Interviewer: The target is a DUF6894 domain-containing protein from Bradyrhizobium: MQRYYFPMIHNGRLQPDGEGEMFGSADLASQYGASVARDIGGDPDYDRVSETVVLVFDGEGAEIARHVVQGD

The starting antibody Fv, numbered sequentially along each chain, is: VH: EVQLVESGGGLVQPGGSLRLSCAASGFTVSKYDMSWVRQAPGKGLEWVSLIKRHGGFQYYADSVKGRFTISRDNSKNTLYLQMNSLRAEDTAVYYCARGPKYGFYGNLEVWGQGTLVTVSS VL: DIQMTQSPSSLSASVGDRVTITCQASQDIRDYLNWYQQKPGKAPKLLIYDATSLETGVPSRFSGSGSGTDFTFTISSLQPEDIATYYCQQVLKSPLTFGQGTKVEIK

Co-folded model of the target and the binder:
């Protein structure tokens, strides 16, 4: 079990995650980040010209994944 | 069109329980971080609880941790706050509020009208 | 927890006056700070996010400045409808703490 963090970058602006969440593996944390990214991009109100990325960091500050939001 | 409506407040004895509801319209509640914020009569705002979108991670102020539970029912598009072991200091107007589309915290962009909880000994 | 301290606790000013409210964080919160307006009997309303950005529909007489630990909220020309209590809030990390509020009244 390790704590992972899910900040976002939206049009170059960082949206932090100061709290994070515990996952049993990096793969599970990355899956959560991917699901957040899919929900954002699947929203009919999502601005298709936006650039949004959901990042996944481990408790040591290493980036373990990033999920680019795909607009529909 | 975006609206939050709280209900379920009332008078309750110390040690009692109450469940607050926050009905959302004009947006899907599970796609946003959602918060409860309270305000004791004549006092300032106090953040109480947060449920994160997708995955449902939950956070609590120390003053309510272990006594309050935030949850949501996606089929009813409704946020809840279950309050147990209520104390006089929990007396407040309780607001539900919606966080930003982009980010995990705190730009509480949409607020309900509030519901009053009175805990009277 | 990050403590947020506002000054003053209350103020009275005349219509047209410049009003300044300060907010101090107990640790560096960069620009992760919001300002809210709460009129009597109403829910709070977000005015400013990210320390300086105006929320949509907010009049331009409202502004915010600062970063790190020291933040300022300004009403450039106070109007009668600006009677309210104003709150700062840090949004860097949980618990998402508010300042104690500043009550603004007209003389």
């Amino acid at each position: 079990m390790q704590r992972y963090y899910f900040p976002m970058i939206h049009n170059g602006r960082l949206q932090p995650d100061g709290e994070g969440e515990m996952f049993g593996s990096a793969d599970l944390a990355s899956q959560y980040g991917a699901s957040v990214a899919r929900d954002i991009g699947g929203d009919p109100d999502y601005d298709r010209v936006s650039e949004t990325v959901v990042l996944v960091f481990d408790g040591e500050g290493a980036e373990i994944a990033r999920h680019v939001v795909q607009g529909d | 069109e975006v609206q939050l409506v709280e209900s379920g407040g009332g008078l309750v004895q110390p040690g009692g329980s109450l469940r607050l509801s926050c009905a959302a319209s004009g947006f899907t509640v599970s796609k946003y971080d959602m918060s409860w914020v309270r305000q004791a009569p004549g006092k300032g705002l106090e953040w109480v609880s947060l449920i994160k979108r997708h995955g449902g991670f939950q956070y609590y102020a120390d003053s309510v941790k272990g006594r309050f539970t935030i949850s949501r029912d996606n089929s009813k598009n409704t946020l809840y706050l279950q309050m147990n072991s209520l104390r006089a200091e929990d007396t407040a107007v309780y607001y539900c509020a919606r966080g930003p589309k982009y980010g995990f915290y705190g730009n509480l962009e949409v607020w309900g009208q509030g519901t009053l909880v009175t805990v009277s000994s | 927890d990050i403590q947020m301290t506002q000054s003053p606790s209350s103020l009275s000013a005349s219509v047209g006056d410049r009003v300044t409210i300060t907010c101090q964080a107990s640790q560096d919160i960069r620009d992760y700070l919001n300002w809210y307006q709460q009129k009597p009997g109403k829910a709070p309303k977000l005015l400013i996010y990210d320390a300086t950005s105006l929320e949509t529909g907010v009049p331009s007489r409202f502004s915010g400045s600062g970063s790190g630990t020291d933040f300022t909220f300004t009403i450039s020309s106070l109007q009668p409808e600006d009677i309210a209590t104003y709150y700062c809030q840090q949004v860097l990390k949980s618990p998402l703490t508010f300042g104690q509020g500043t009550k603004v009244e007209i003389k």

Designer: Every structure and outcome here is computed, with nothing measured.

Interviewer: Writing H: for heavy, L: for light and no prefix for the target, is H:Y59F in CDR-H2 a predicted gain, loss or wash?

Designer: A large loss. The tyrosine lies against E19 and hydrogen-bonds to the G20 backbone. With phenylalanine, no reliable binding arrangement emerges. Only the hydroxyl is removed, so it probably anchors the binder to this loop. We keep tyrosine.

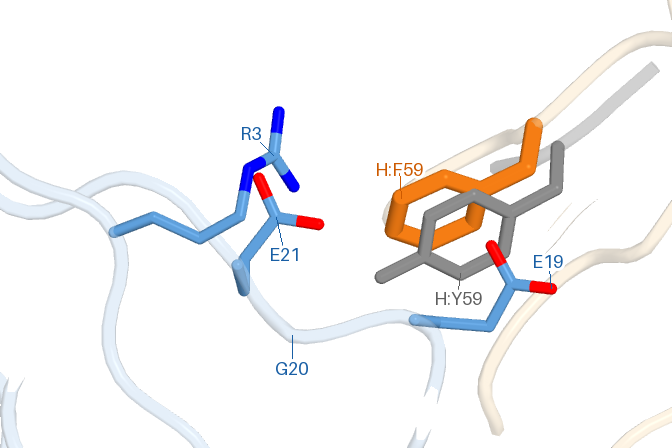
H:Y59F near R3, E19, G20 and E21, with the old side chain gray, the new one orange and target residues blue. Here and below, any dashes link polar atoms that lie close in one sampled model; the text goes by what most predictions agree on, which may be fewer bonds.

Interviewer: Can L:K93E in CDR-L3 be regarded as beneficial?

Designer: No, it is predicted to be inconsequential. Lysine rests on G18, while glutamate only grazes G18 and E19. Charge seems to matter little at this position, and lysine stays.

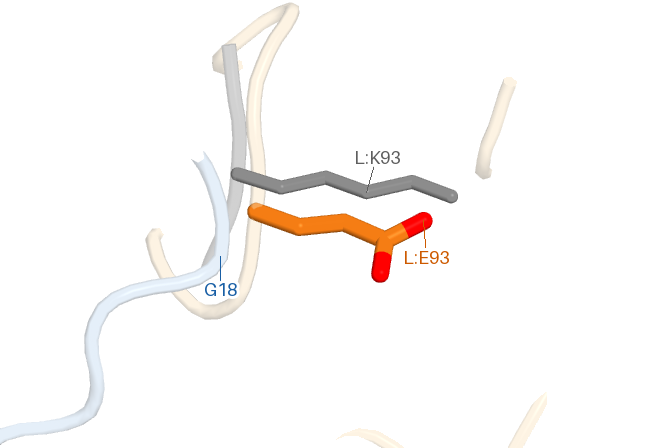
L:K93E beside the target's G18.

Interviewer: Rank H:F104Y in CDR-H3 against the current lead. Which is expected to bind more strongly?

Designer: Neither; they look equivalent. Phenylalanine contacts F6, M8 and D17, whereas tyrosine settles against P16. The ring apparently has an alternative resting place that serves as well. We keep phenylalanine.

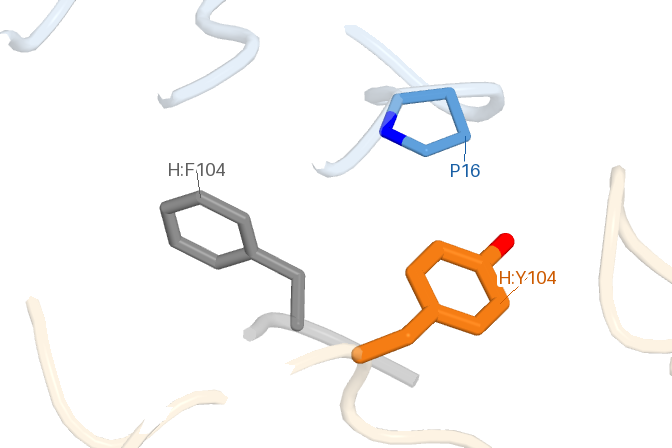
H:F104Y near P16, with the old binder laid onto the new pose.

Interviewer: Your verdict on H:H54N in CDR-H2: help, hindrance or neither?

Designer: Neither, by prediction. Histidine sits against Y32 and S35 on the target's helix, hydrogen-bonding to D39 and, through its backbone, to Y32. Asparagine keeps the D39 bond, bonds to the S35 backbone and leans on V36 and D39. Either polar group seems adequate, so histidine remains.

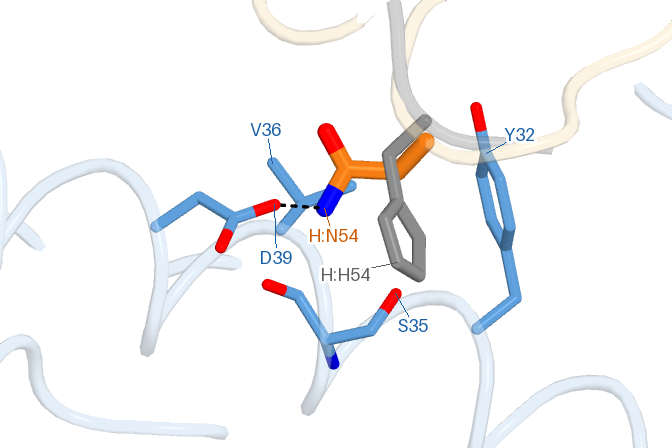
H:H54N with Y32, S35, V36 and D39.

Interviewer: A quick check on L:L96R in CDR-L3: gain, loss or wash?

Designer: A large predicted gain. Leucine has no consistent contact, but arginine forms a salt bridge with E19. H:K52 now also pairs with E19, and H:R53 with D43. A long, positive side chain likely suits this acidic loop. This becomes the current lead.

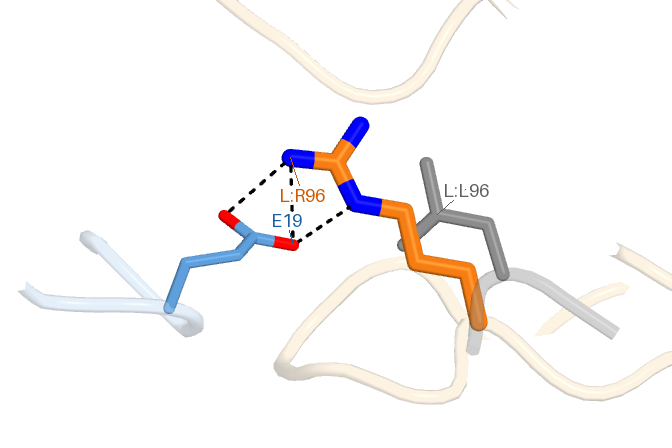
L:L96R and the target's E19.

Interviewer: Does L:S94V, in the same loop, benefit binding?

Designer: No, it is predicted to be strongly detrimental. Serine touches E19 and hydrogen-bonds to it, while valine only touches it. The binder shifts, H:K52 and H:Y59 stop packing against E19, and L:D31 loses its salt bridge to R13. The branched side chain may crowd the loop. We discard it.

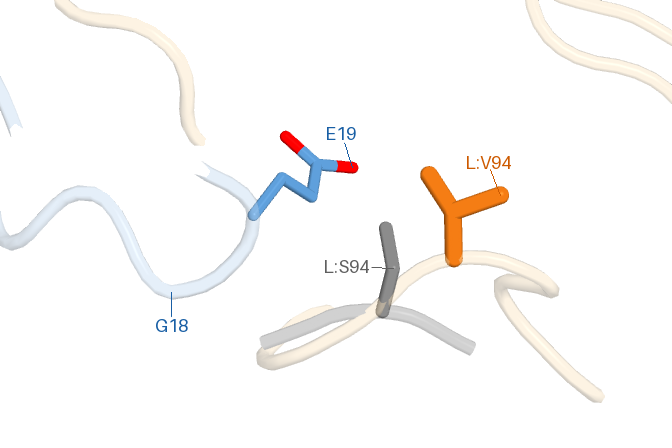
L:S94V next to G18 and E19.

Interviewer: How does H:K52E in CDR-H2 rank against the current lead?

Designer: The lead is predicted to bind far more strongly. Lysine forms salt bridges with D17 and E19, and with glutamate the complex has no dependable model. A negative charge between those carboxylates is presumably repelled, so lysine stays.

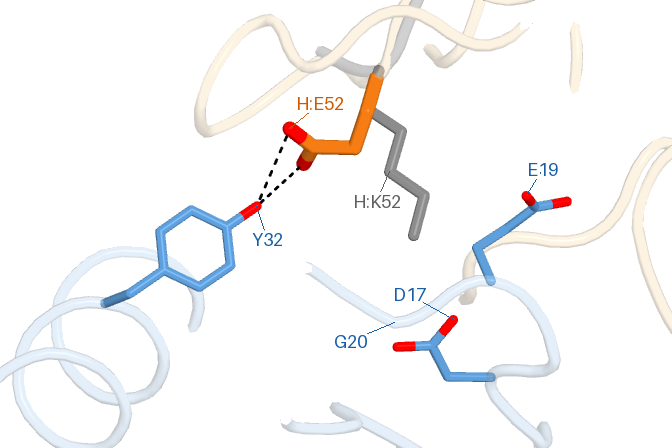
H:K52E among D17, E19, G20 and Y32.

Interviewer: Next door, does H:R53H help, hinder or neither?

Designer: Neither, in the model. Arginine pairs with D39 and D43, while histidine finds no lasting partner. New contacts from H:H54 to Y32 and S35, and from H:Y105 to R13, may compensate. We keep arginine, though its salt bridges look dispensable.

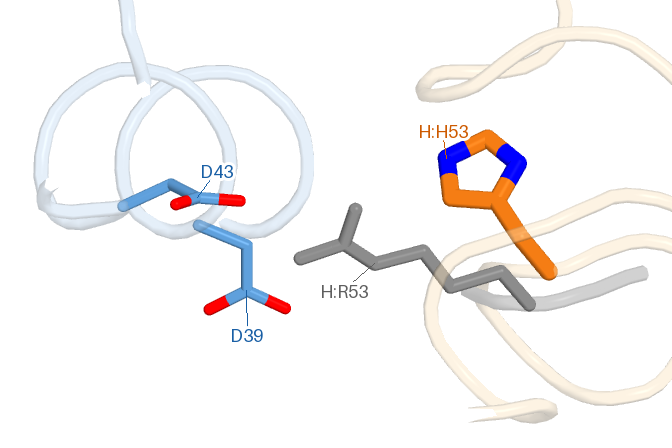
H:R53H with D39 and D43.

Interviewer: Is L:R96N a gain, a loss or a wash?

Designer: A large predicted loss. Asparagine gives up the E19 salt bridge and holds nothing in its place. The H:K52 pairing with E19 and the H:R53 pairing with D43 go too. With leucine also much poorer, I infer that this position needs reach and positive charge. Arginine stays.

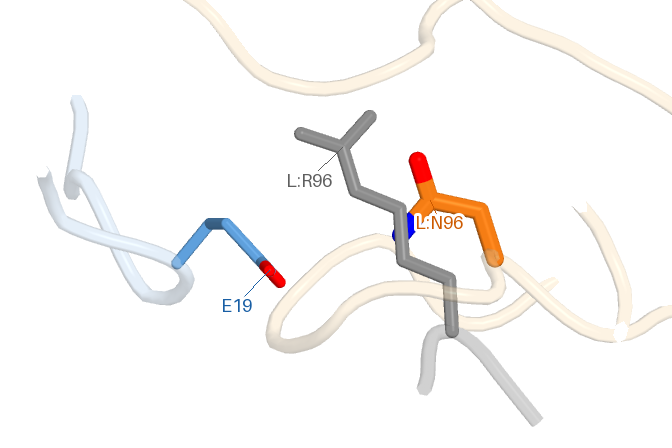
L:R96N near E19.

Interviewer: Would you call H:G55E in CDR-H2 beneficial?

Designer: No, it is predicted to be detrimental. Glycine only brushes Y32. Glutamate packs against it, while H:Y105 loses touch with Q15. Those contacts don't clearly explain the drop, though extra negative charge or lost glycine flexibility could contribute. We retain glycine.

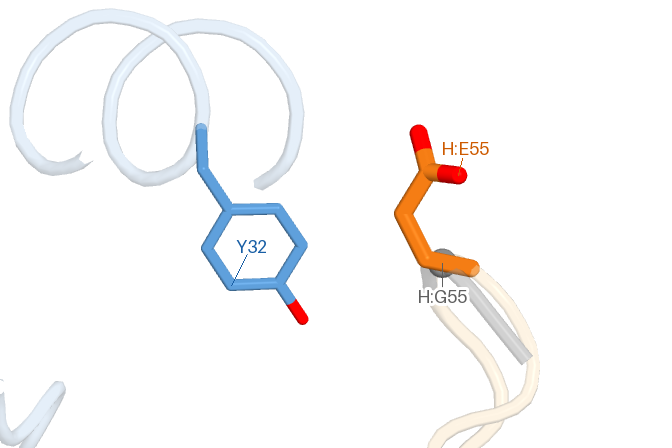
H:G55E beside the target's Y32.

Interviewer: Between H:Y102F in CDR-H3 and the current lead, which binds more strongly?

Designer: The variant is predicted to be stronger. Tyrosine lies against I40, D43 and Y46 and hydrogen-bonds to the backbone of D45 and Y46. Phenylalanine gives up that bonding but keeps the packing and extends it to D45. The plain ring may fit this partly hydrophobic patch more comfortably. We carry it forward.

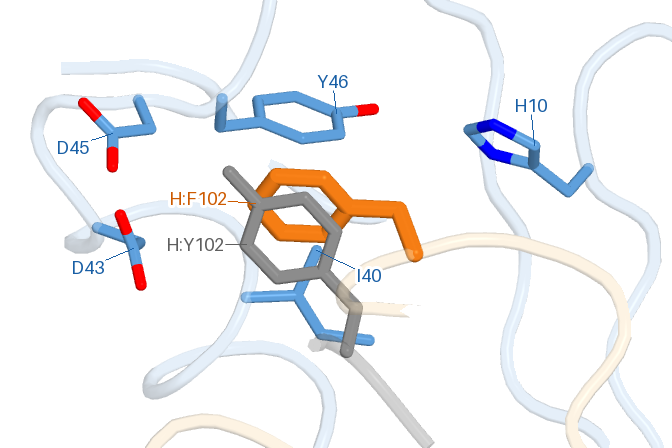
H:Y102F with H10, I40, D43, D45 and Y46.

Interviewer: What is your verdict on L:Y32V in CDR-L1?

Designer: It is expected neither to help nor to hinder. Tyrosine covers R13 and P16 and hydrogen-bonds to the L14 backbone, while valine keeps only P16. The H:K52 bridge to D17 and the H:Y59 bond to G20 also disappear. New contacts, including L:R30 with P16 and an L:L92 backbone bond to G18, may offset this. Tyrosine remains.

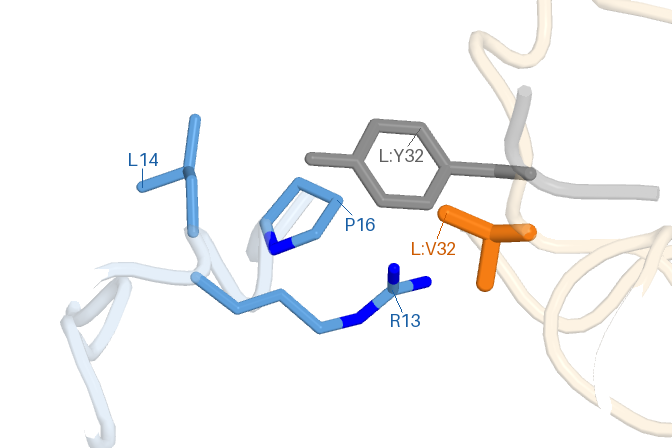
L:Y32V near R13, L14 and P16.

Interviewer: Gain, loss or wash for L:S94M?

Designer: A large predicted loss. Methionine keeps serine's packing and backbone hydrogen bond with E19, but not its side-chain bond. H:R53 gains a salt bridge to D39, yet L:R96 loses E19 and H:K52 loses D17. As with valine, bulk seems to disturb the neighbors. We drop it.

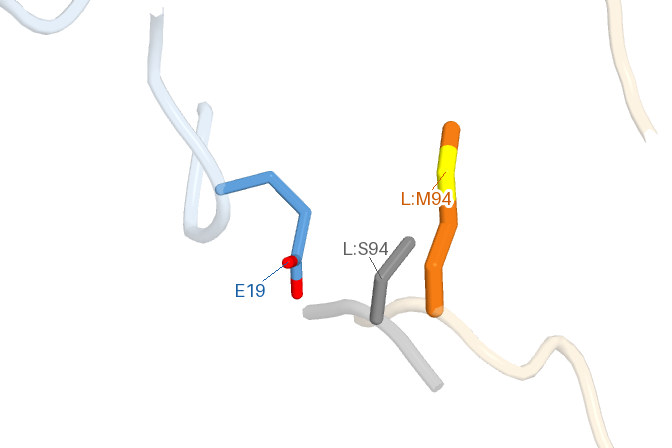
L:S94M against E19.

Interviewer: Can L:S94G be regarded as beneficial?

Designer: Yes, the predicted benefit is large. Glycine trades serine's E19 contacts for a backbone-to-backbone hydrogen bond with G18. H:F104 gains contact with H10 and T52, and H:R53 with D39. So serine's hydroxyl is not essential, and removing the side chain probably lets the two backbones approach. This is now the current lead.

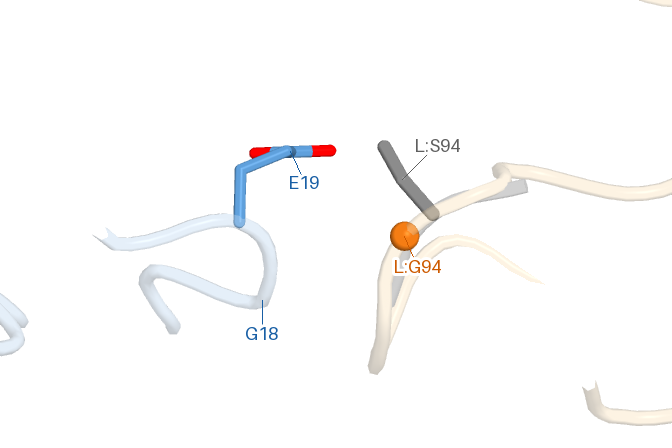
L:S94G beside G18 and E19.

Interviewer: Rank L:G94N against that lead.

Designer: The lead is much stronger in the prediction. Asparagine presses on E19 and loses the G18 backbone bond. H:L50 and H:K52 stop packing against E19, and H:K52 loses its bridge to D17. Even a polar side chain does badly, which points to size as the problem. Glycine stays.

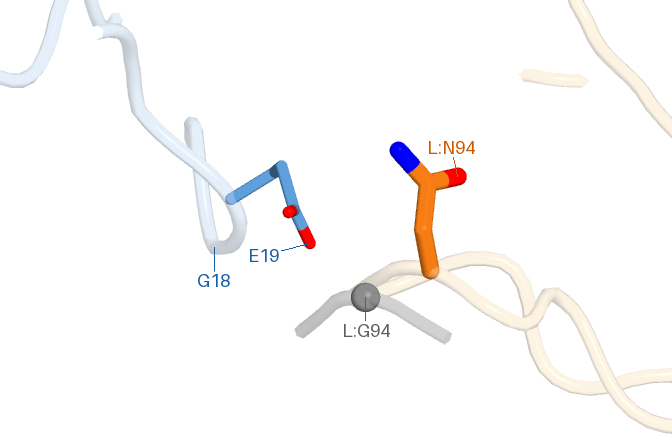
L:G94N with G18 and E19.

Interviewer: Is L:L92M in CDR-L3 a help, a hindrance or neither?

Designer: Neither, as modelled. Leucine rests on P16, and methionine just skims P16 and G18. That packing seems to contribute little, and we leave leucine in place.

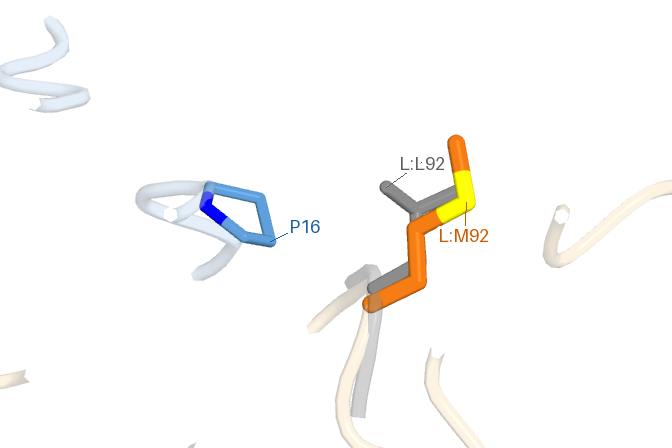
L:L92M near P16.

Interviewer: And H:K101R in CDR-H3: gain, loss or wash?

Designer: A predicted loss. Both residues form salt bridges with D43 and D45 and pack against D45. Elsewhere, H:R53 loses D39, H:H54 loses I40 and H:F104 loses T52. The local contacts don't account for this, but the larger guanidinium group may nudge the other loops. We keep lysine.

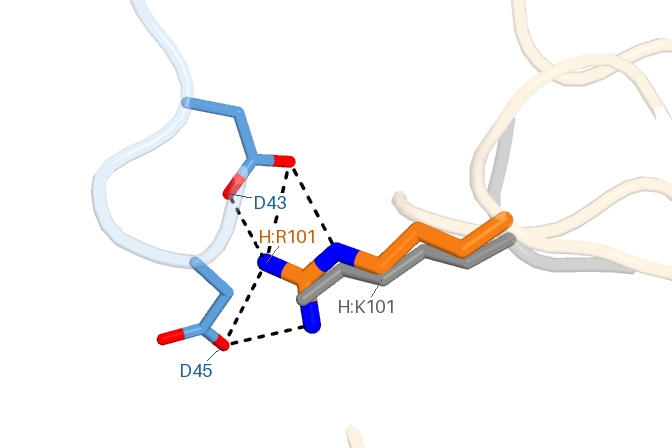
H:K101R with D43 and D45.

Interviewer: Which design comes out best overall?

Designer: The one combining L:L96R, H:Y102F and L:S94G. It has a confidently modelled interface and is predicted to bind far better than the start. Its sequence is: VH: EVQLVESGGGLVQPGGSLRLSCAASGFTVSKYDMSWVRQAPGKGLEWVSLIKRHGGFQYYADSVKGRFTISRDNSKNTLYLQMNSLRAEDTAVYYCARGPKFGFYGNLEVWGQGTLVTVSS VL: DIQMTQSPSSLSASVGDRVTITCQASQDIRDYLNWYQQKPGKAPKLLIYDATSLETGVPSRFSGSGSGTDFTFTISSLQPEDIATYYCQQVLKGPRTFGQGTKVEIK

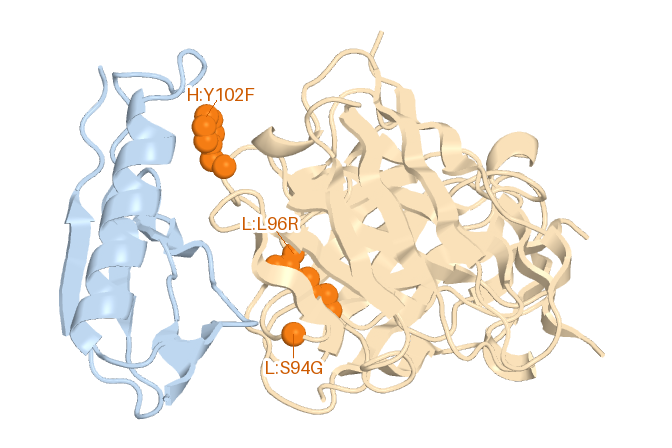
The whole final complex, with the target pale blue, the binder pale orange and side chains that differ from the start as orange spheres.

Interviewer: What does this target want from a binder?

Designer: The predictions favor a close, positively charged fit around the acidic loop from D17 to G20. That means lysine at H:52 for D17 and E19, arginine at L:96 for E19, tyrosine with its hydroxyl at H:59, and glycine at L:94 to meet the G18 backbone. Around I40 and D43 to Y46, they prefer phenylalanine to tyrosine at H:102 and lysine to arginine at H:101.

H:53, H:54, H:104, L:32, L:92 and L:93 each tolerate the one swap tried. The predictions argue against glutamate at H:52 or H:55, phenylalanine at H:59, an uncharged residue at L:96, and bulk at L:94.